How can a nanobody grip a surface that mixes greasy side chains, charged groups and exposed backbone? Covering hydrocarbon is generally favorable, but a polar group that loses its water needs a new partner. Here that problem is posed by a response regulator receiver domain-containing protein from Chryseobacterium. All structures and binding changes below are computed, and none is confirmed by measurement.

Target sequence: MKCIIVNDDSEMRKTIGKLIGHSRGMKLLSVFNSTSEAALFLRDNCVDLVFFDIQMYDVKNLEFIQNISERTFVIYIPEFSPFVNTTKKPQLEQLSESTIAKRFKKGVDEARIFLKLIKKEKPDILDDYFVI

Starting nanobody: QVQLQESGGGLVQPGGSLRLSCAASGFTIQLRDLRWYRQAPGEEREFVAFIGAFTGSTNYADSVKGRFTISRDNGKNTLYLQMNSLKPEDTAVYFCVASGNRGYESWGQGTQVTVSS

Structure prediction before any mutation:
Amino acid sequence: MKCIIVNDDSEMRKTIGKLIGHSRGMKLLSVFNSTSEAALFLRDNCVDLVFFDIQMYDVKNLEFIQNISERTFVIYIPEFSPFVNTTKKPQLEQLSESTIAKRFKKGVDEARIFLKLIKKEKPDILDDYFVI
Amino acid sequence: QVQLQESGGGLVQPGGSLRLSCAASGFTIQLRDLRWYRQAPGEEREFVAFIGAFTGSTNYADSVKGRFTISRDNGKNTLYLQMNSLKPEDTAVYFCVASGNRGYESWGQGTQVTVSS
Repeated sequence: MKCIIVNDDSEMRKTIGKLIGHSRGMKLLSVFNSTSEAALFLRDNCVDLVFFDIQMYDVKNLEFIQNISERTFVIYIPEFSPFVNTTKKPQLEQLSESTIAKRFKKGVDEARIFLKLIKKEKPDILDDYFVI
Repeated sequence: QVQLQESGGGLVQPGGSLRLSCAASGFTIQLRDLRWYRQAPGEEREFVAFIGAFTGSTNYADSVKGRFTISRDNGKNTLYLQMNSLKPEDTAVYFCVASGNRGYESWGQGTQVTVSS
């Protein structure tokens, strides 16, 4: 499962990077602090999973989120939820490492289910045609 | 595109039962948080029931607990609401709603439920 991080908080990026490095079957391809650079990367690279900072979910970045491939799973951090919570309350930014690790594991488990199901629903003909 | 289509509404006597269906197309229902809402004439939309993505955890409004059951059939890509012991206050248009991974919700057109003698 190939992933990227799009996040404007260096400590959170480092924490997620460590968790990815200890996770079986995950590969961190790159890390971005802007949606412009992430968009260029996603155009030219197959990515299964995006960790996206919920604080960057705004009008400026909405087009980026909406243009991510439907075959790519998005996890919104720090909650590690696949769904944008429409509440206006700020997210708590001071979380224990154990809480982050539990949320990360749940989010990754859901990403694995997603990738299995989306492959059945929307098979990529190019992938099937050029099987190694 | 994501599309939701409700069916199964109708006229029923108090104490009767109905099962609503919500057929989904353009997405896999197991991948979305799904809800039923209802709206009576002149009132705001009211939450009825929830079934969570992936594992399918459920939650209900207090007014329907023990009478209504939300479920899904992932093979048929269909959401259900089983409504038992219906009361006149359950009269409303019922909507199914799917939460988007990209930050928007998709709503069905609604199906009318009328509970009347």

Numbering runs sequentially along each chain, without an antibody scheme. Residues are the nanobody's unless marked as the target's. Each step modifies the current lead, initially the starting nanobody, and only improvements are carried forward.

## Step 1

How does predicted affinity change with T28F, Q30M and A53G?

Prediction: It falls. In the lead, the T28 backbone in CDR1 hydrogen-bonds to target E121, Q30 grazes target L117, and A53 in CDR2 rests on target F83. The variant cannot be placed reliably, so the cause is unresolved.

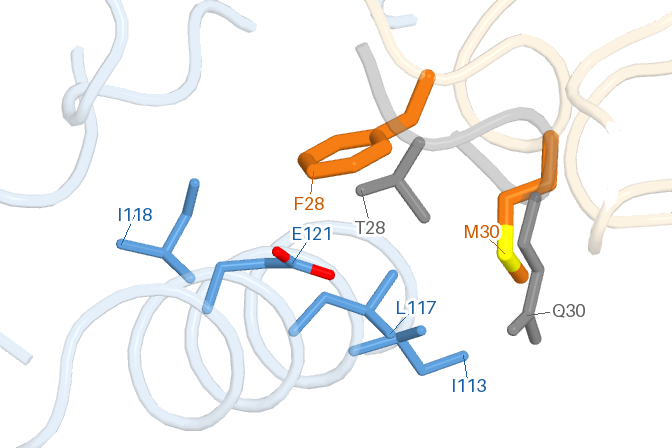
T28F and Q30M near target L117 and E121, with old side chains gray, new ones orange and target residues blue. The close-ups each come from a single predicted structure, whose polar contacts are dashed; only those that persist from model to model count as bonds in the text.

## Step 2

What affinity change is expected from F54Y, S99E and R102A?

Prediction: A decrease. F54 lies against target F73, E110 and I113, while S99 skims target F83. R102 in CDR3 hydrogen-bonds to the target backbone at I65, I68, S69 and T72. No dependable structure emerges, but alanine's side chain cannot supply those bonds.

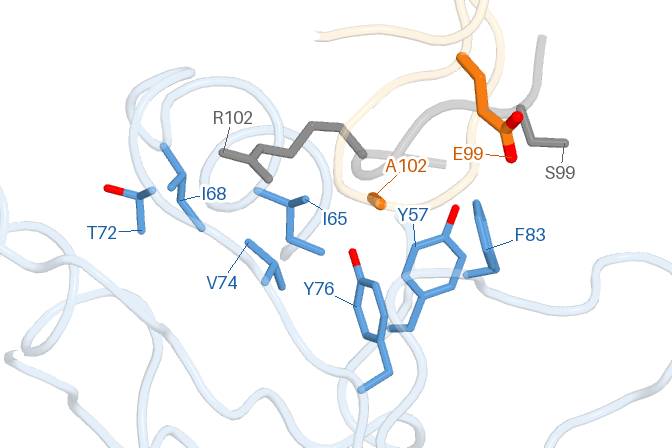
R102A and S99E with target I65, I68, T72 and F83.

## Step 3

If built, would the D33R, N101F variant outbind the current lead?

Prediction: Probably not; it would fall short. D33 contacts target F83, and N101 hydrogen-bonds to the backbone of target V74 and P82. The new arrangement is uncertain; either reversing a charge or losing the amide could hurt.

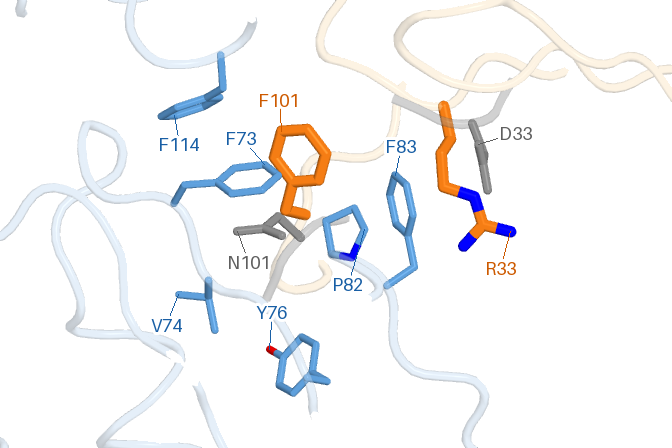
N101F and D33R with target V74, P82 and F83.

## Step 4

Is N101Q with G103T a binding upgrade?

Prediction: Yes, a modelled upgrade, and both are kept. The longer Q101 trades asparagine's bonds to target V74 and P82 for packing against target F83, while position 103 stays peripheral. Elsewhere, F54 gains target F114, S99 gains target F83, and G100 forms a backbone hydrogen bond with target V84. These gains may outweigh L31 losing target L117.

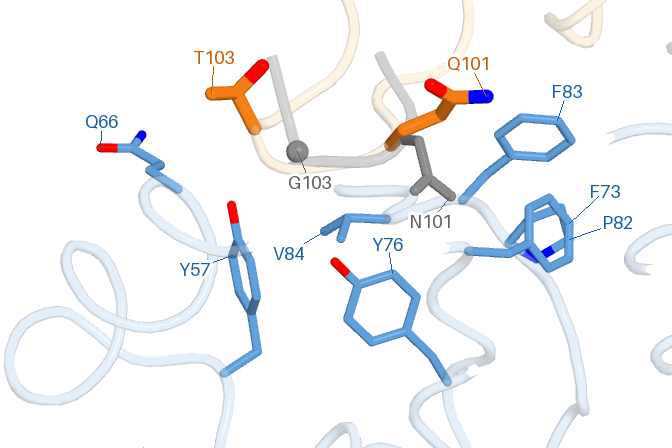
N101Q and G103T with target P82, F83 and V84.

## Step 5

Should I worry about D33A with R102K?

Prediction: Yes, binding is expected to worsen. D33 meets target F83, and R102 engages the target backbone around I68. Lysine keeps the charge but lacks arginine's flat array of hydrogen-bond donors, a tentative explanation since the variant has no trustworthy pose.

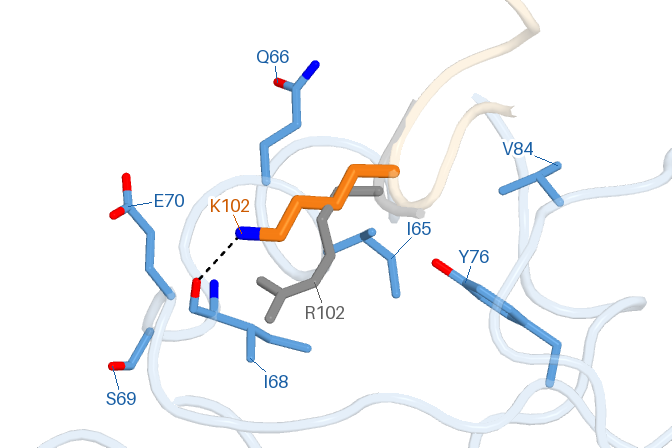
R102K with target I65, I68 and S69.

## Step 6

What happens to predicted affinity with R102K and T103G?

Prediction: It drops. T103 only brushes the target, whereas R102 both hydrogen-bonds and packs. The new contacts are unclear, but a second loss involving lysine suggests that positive charge alone is insufficient.

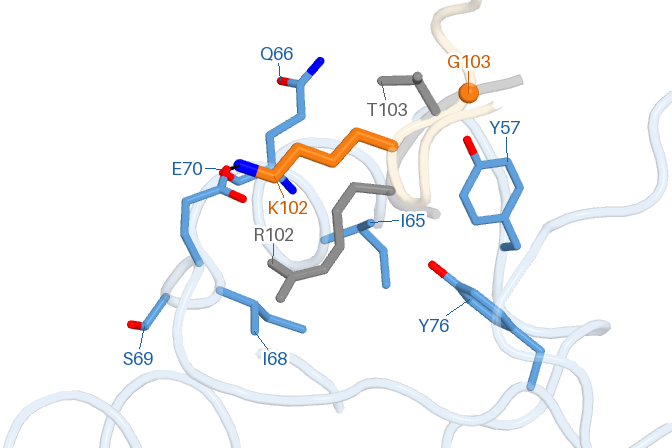
R102K and T103G with target Y57, Q66 and I68.

## Step 7

What is the expected affinity change for F54M, S99T and E105D?

Prediction: A large decrease. F54 sits among target F73, E110, I113 and F114, S99 meets target F83, and E105 skirts target V84 through T87. Losing the aromatic ring is a plausible cause, though no reliable model shows it.

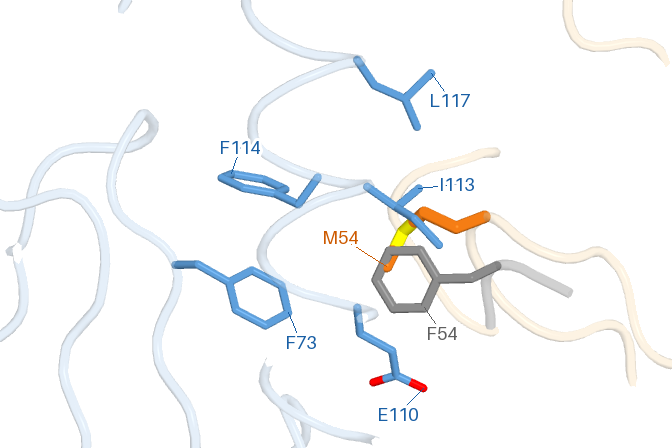
F54M with target F73, I113 and F114.

## Step 8

Would a variant with L31I, T55Q and Y104H beat the current lead?

Prediction: Most likely, yes, and it becomes the lead. The nanobody shifts. I31 reaches target L117 as well as F114, Q55 edges toward target K106 and E110, and H104 gives up tyrosine's packing on target Y57, V84 and T86. F27 and T28 gain contacts with target E121, so a closer CDR1 fit may offset several lost CDR3 contacts.

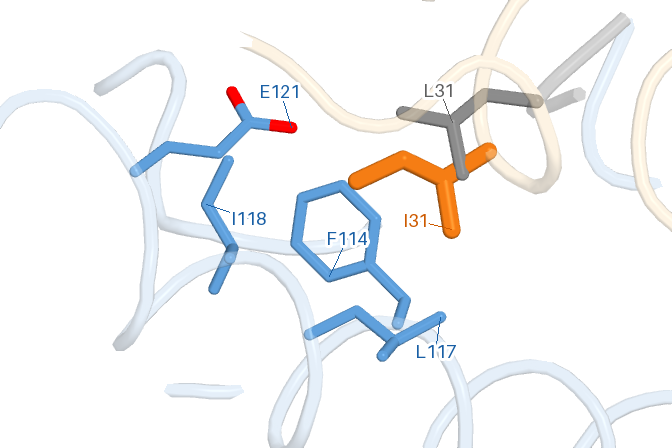
L31I with target F114, L117 and I118.

## Step 9

Are F27N, R102H and T103Y together an upgrade?

Prediction: No, a steep computed downgrade. F27 leans on target E121, R102 bonds to the backbone of target I68, S69 and T72, and T103 has no steady partner. Without a credible variant structure, no single replacement can be blamed.

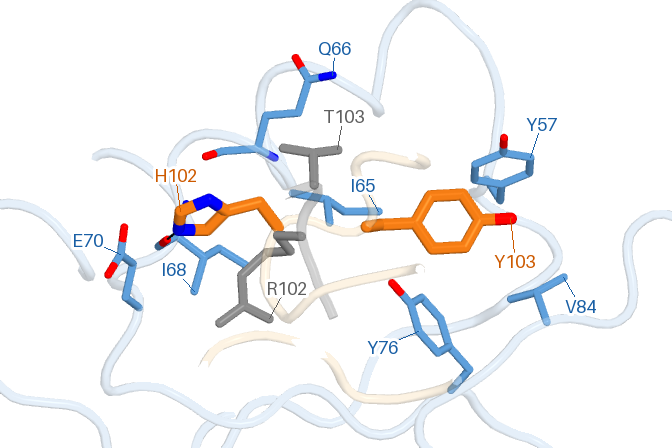
R102H and T103Y with target Y57, I65 and I68.

## Step 10

Could R102P with H104F wreck binding?

Prediction: Yes, it is expected to worsen sharply. P102 touches target S69 and E70 but loses arginine's hydrogen bonds, as proline has no donor to offer. Neighboring Q101 also loses its bond to target V74. Position 104 makes no lasting contact either way, which points tentatively to the proline.

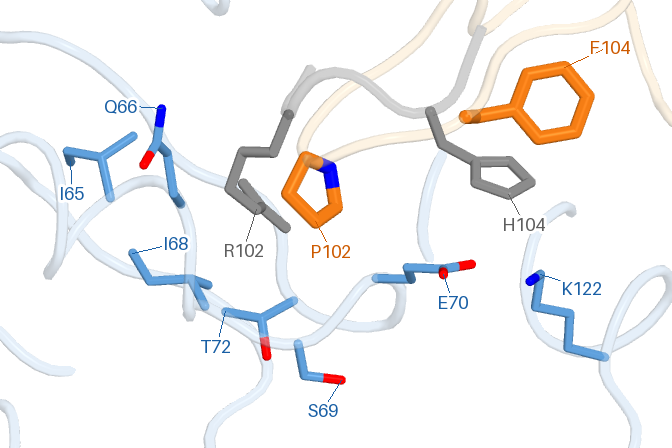
R102P and H104F with target I68, S69 and E70.

## Step 11

How does predicted affinity respond to I31F, Q101F and T103Y?

Prediction: It falls steeply. I31 fits against target F114 and L117, and in this lead Q101 hydrogen-bonds to the backbone of target V74 and P82. The variant's placement is unresolved, but the rings may crowd the interface, and phenylalanine cannot reproduce the amide's bonds.

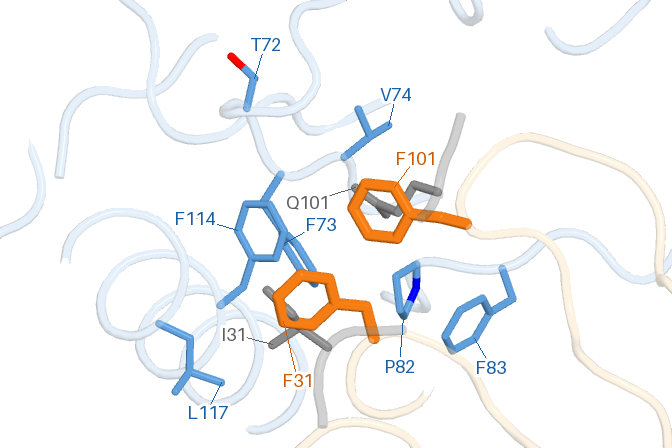
Q101F and I31F with target V74, P82, F114 and L117.

## Step 12

What affinity change should F54Y with S57F bring?

Prediction: A large decrease. Y54 retains most of phenylalanine's neighbors, exchanging target P82 for L117, and position 57 remains unengaged. The nanobody shifts, and T28 and I31 lose target L117, although contacts form elsewhere. The added hydroxyl may suit this largely nonpolar patch poorly.

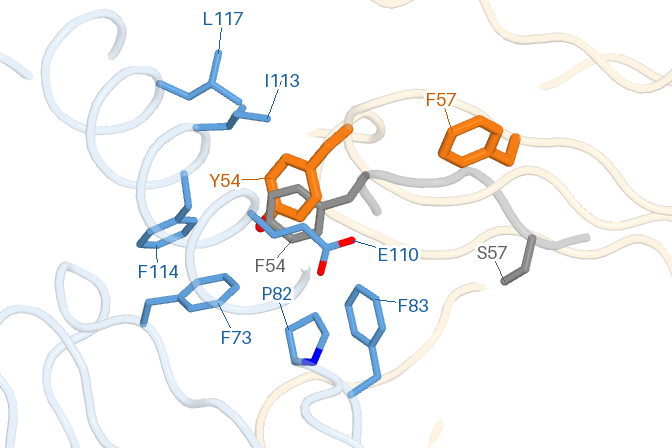
F54Y and S57F with target F73, P82, F114 and L117.

## Step 13

Would F27W with R102W outbind the current lead?

Prediction: Probably not; it would fall far short. Position 27 loosens against target E121. W102 packs against target E70 and F114 instead of I65 and I68, without arginine's bonds to the backbone. Its bulk may exclude it from the original site.

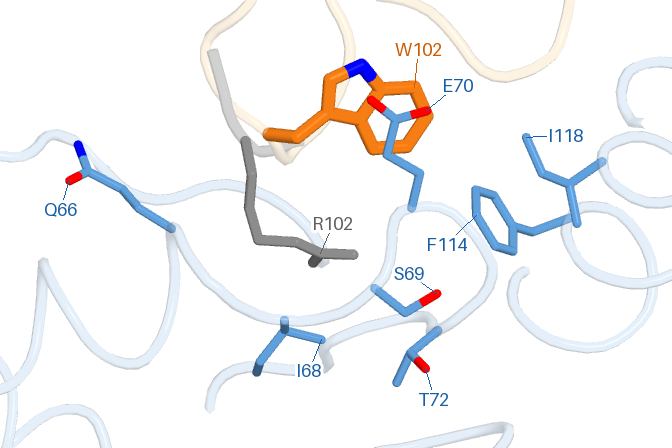
R102W with target I68, E70 and F114.

## Step 14

Is G26A with F27V an upgrade?

Prediction: No, a major modelled downgrade. G26 lightly touches target E121 and K122, and F27 rests on that same glutamate. The variant yields no convincing pose, and these modest contacts do not explain so large a loss.

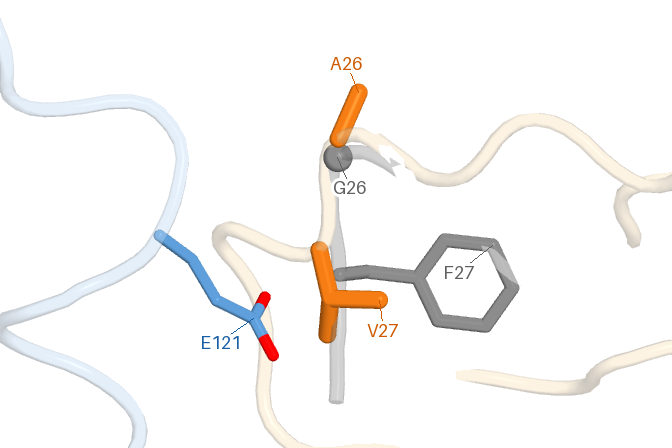
G26A and F27V near target E121, with the variant laid onto the earlier design's pose.

## Step 15

Are F27Y, Q55D and R102H cause for concern?

Prediction: No, computed binding is about the same, and the lead stays. Y27 only grazes target E121, and position 55 remains marginal. H102 packs against target I68 and V74 and keeps a bond to the target S69 backbone, while T28 gains one to target E121. Histidine thus seems tolerable in this combination, despite step 9.

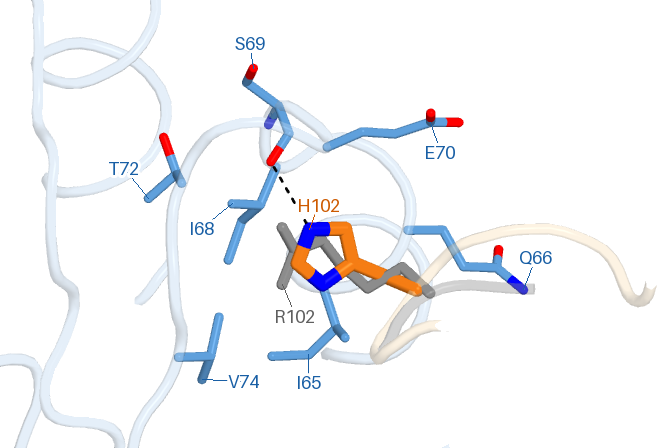
R102H with target I68, S69 and V74.

## Step 16

How do T28A and F54V change predicted affinity?

Prediction: It drops sharply. T28 contacts target L117 and E121, and F54 spans target F73, P82, E110, I113 and F114. The new geometry is uncertain, but valine is probably too short to cover that patch.

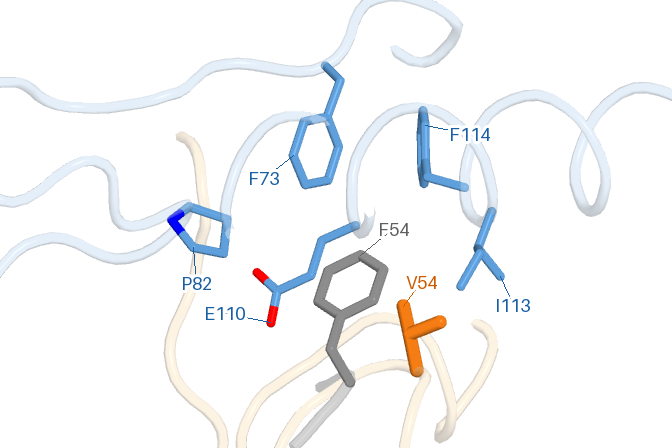
F54V with target F73, P82, I113 and F114.

## Step 17

What affinity change is expected for F27I with T103G?

Prediction: An increase, and both are kept. I27 touches target E121 more lightly than phenylalanine does, and position 103 still lacks a steady partner. The benefit may be indirect: T28 adds a hydrogen bond to target E121, and R102 gains packing against target Q66.

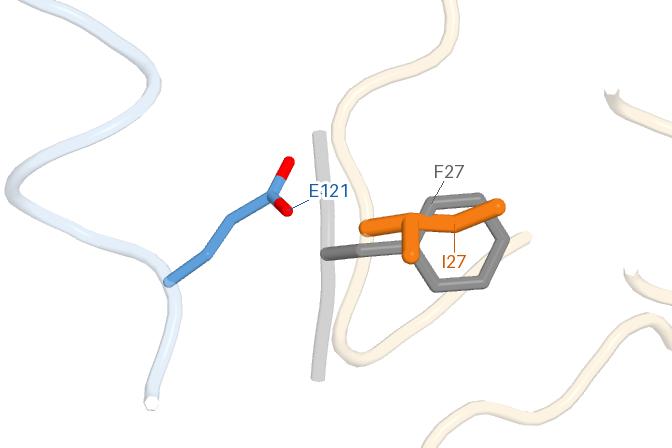
F27I beside target E121.

## Step 18

Would I27V, S99N and G100S together beat the current lead?

Prediction: Probably not; they would fall far short. Position 27 still skims target E121, N99 loses a faint contact with target F83, and S100 hydrogen-bonds to target E70 as the nanobody shifts. These contacts leave the loss unexplained, though the loop may need glycine's flexibility.

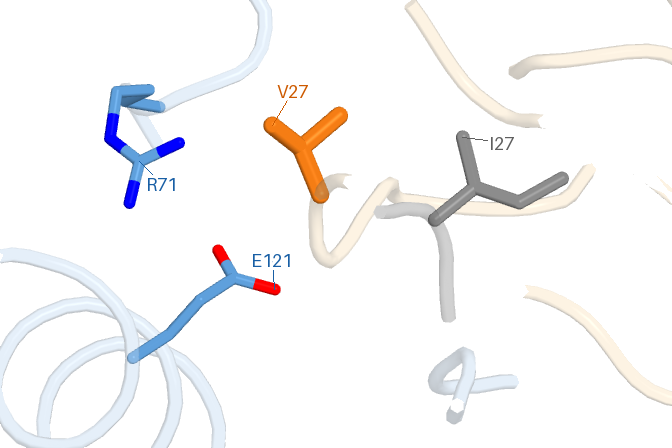
I27V with target R71 and E121, with the old binder laid onto the new pose.

## The resulting design

The best design comes from step 17 and carries F27I, L31I, T55Q, N101Q and Y104H, with position 103 back to glycine. It is predicted to bind far better than the start, with moderate confidence in the modelled interface.

Final nanobody: QVQLQESGGGLVQPGGSLRLSCAASGITIQIRDLRWYRQAPGEEREFVAFIGAFQGSTNYADSVKGRFTISRDNGKNTLYLQMNSLKPEDTAVYFCVASGQRGHESWGQGTQVTVSS

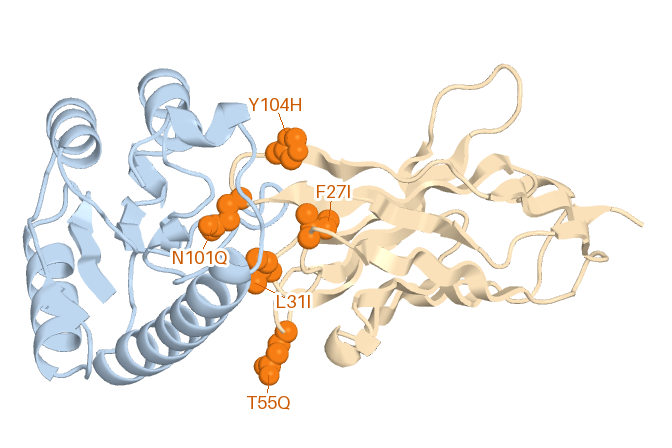
The final complex, with the target pale blue, the binder pale orange and side chains that differ from the start as orange spheres.

Because replacements always come in groups, individual preferences are inferences. For the target's nonpolar surface, the predictions favor phenylalanine at 54 against target F73, I113 and F114, and a branched aliphatic residue at 31 against target F114, L117 and I118. At the polar edge, T28 hydrogen-bonds to target E121 and R32 forms a salt bridge with it.

For the exposed target backbone, they favor hydrogen-bond donors that also pack: glutamine at 101 for target V74 and P82, and arginine at 102 for target S69 and T72, with histidine tolerated in one combination. They argue against designs that replace F54, put phenylalanine at 101, put alanine, lysine, proline or tryptophan at 102, or give up the glycines at 26 and 100.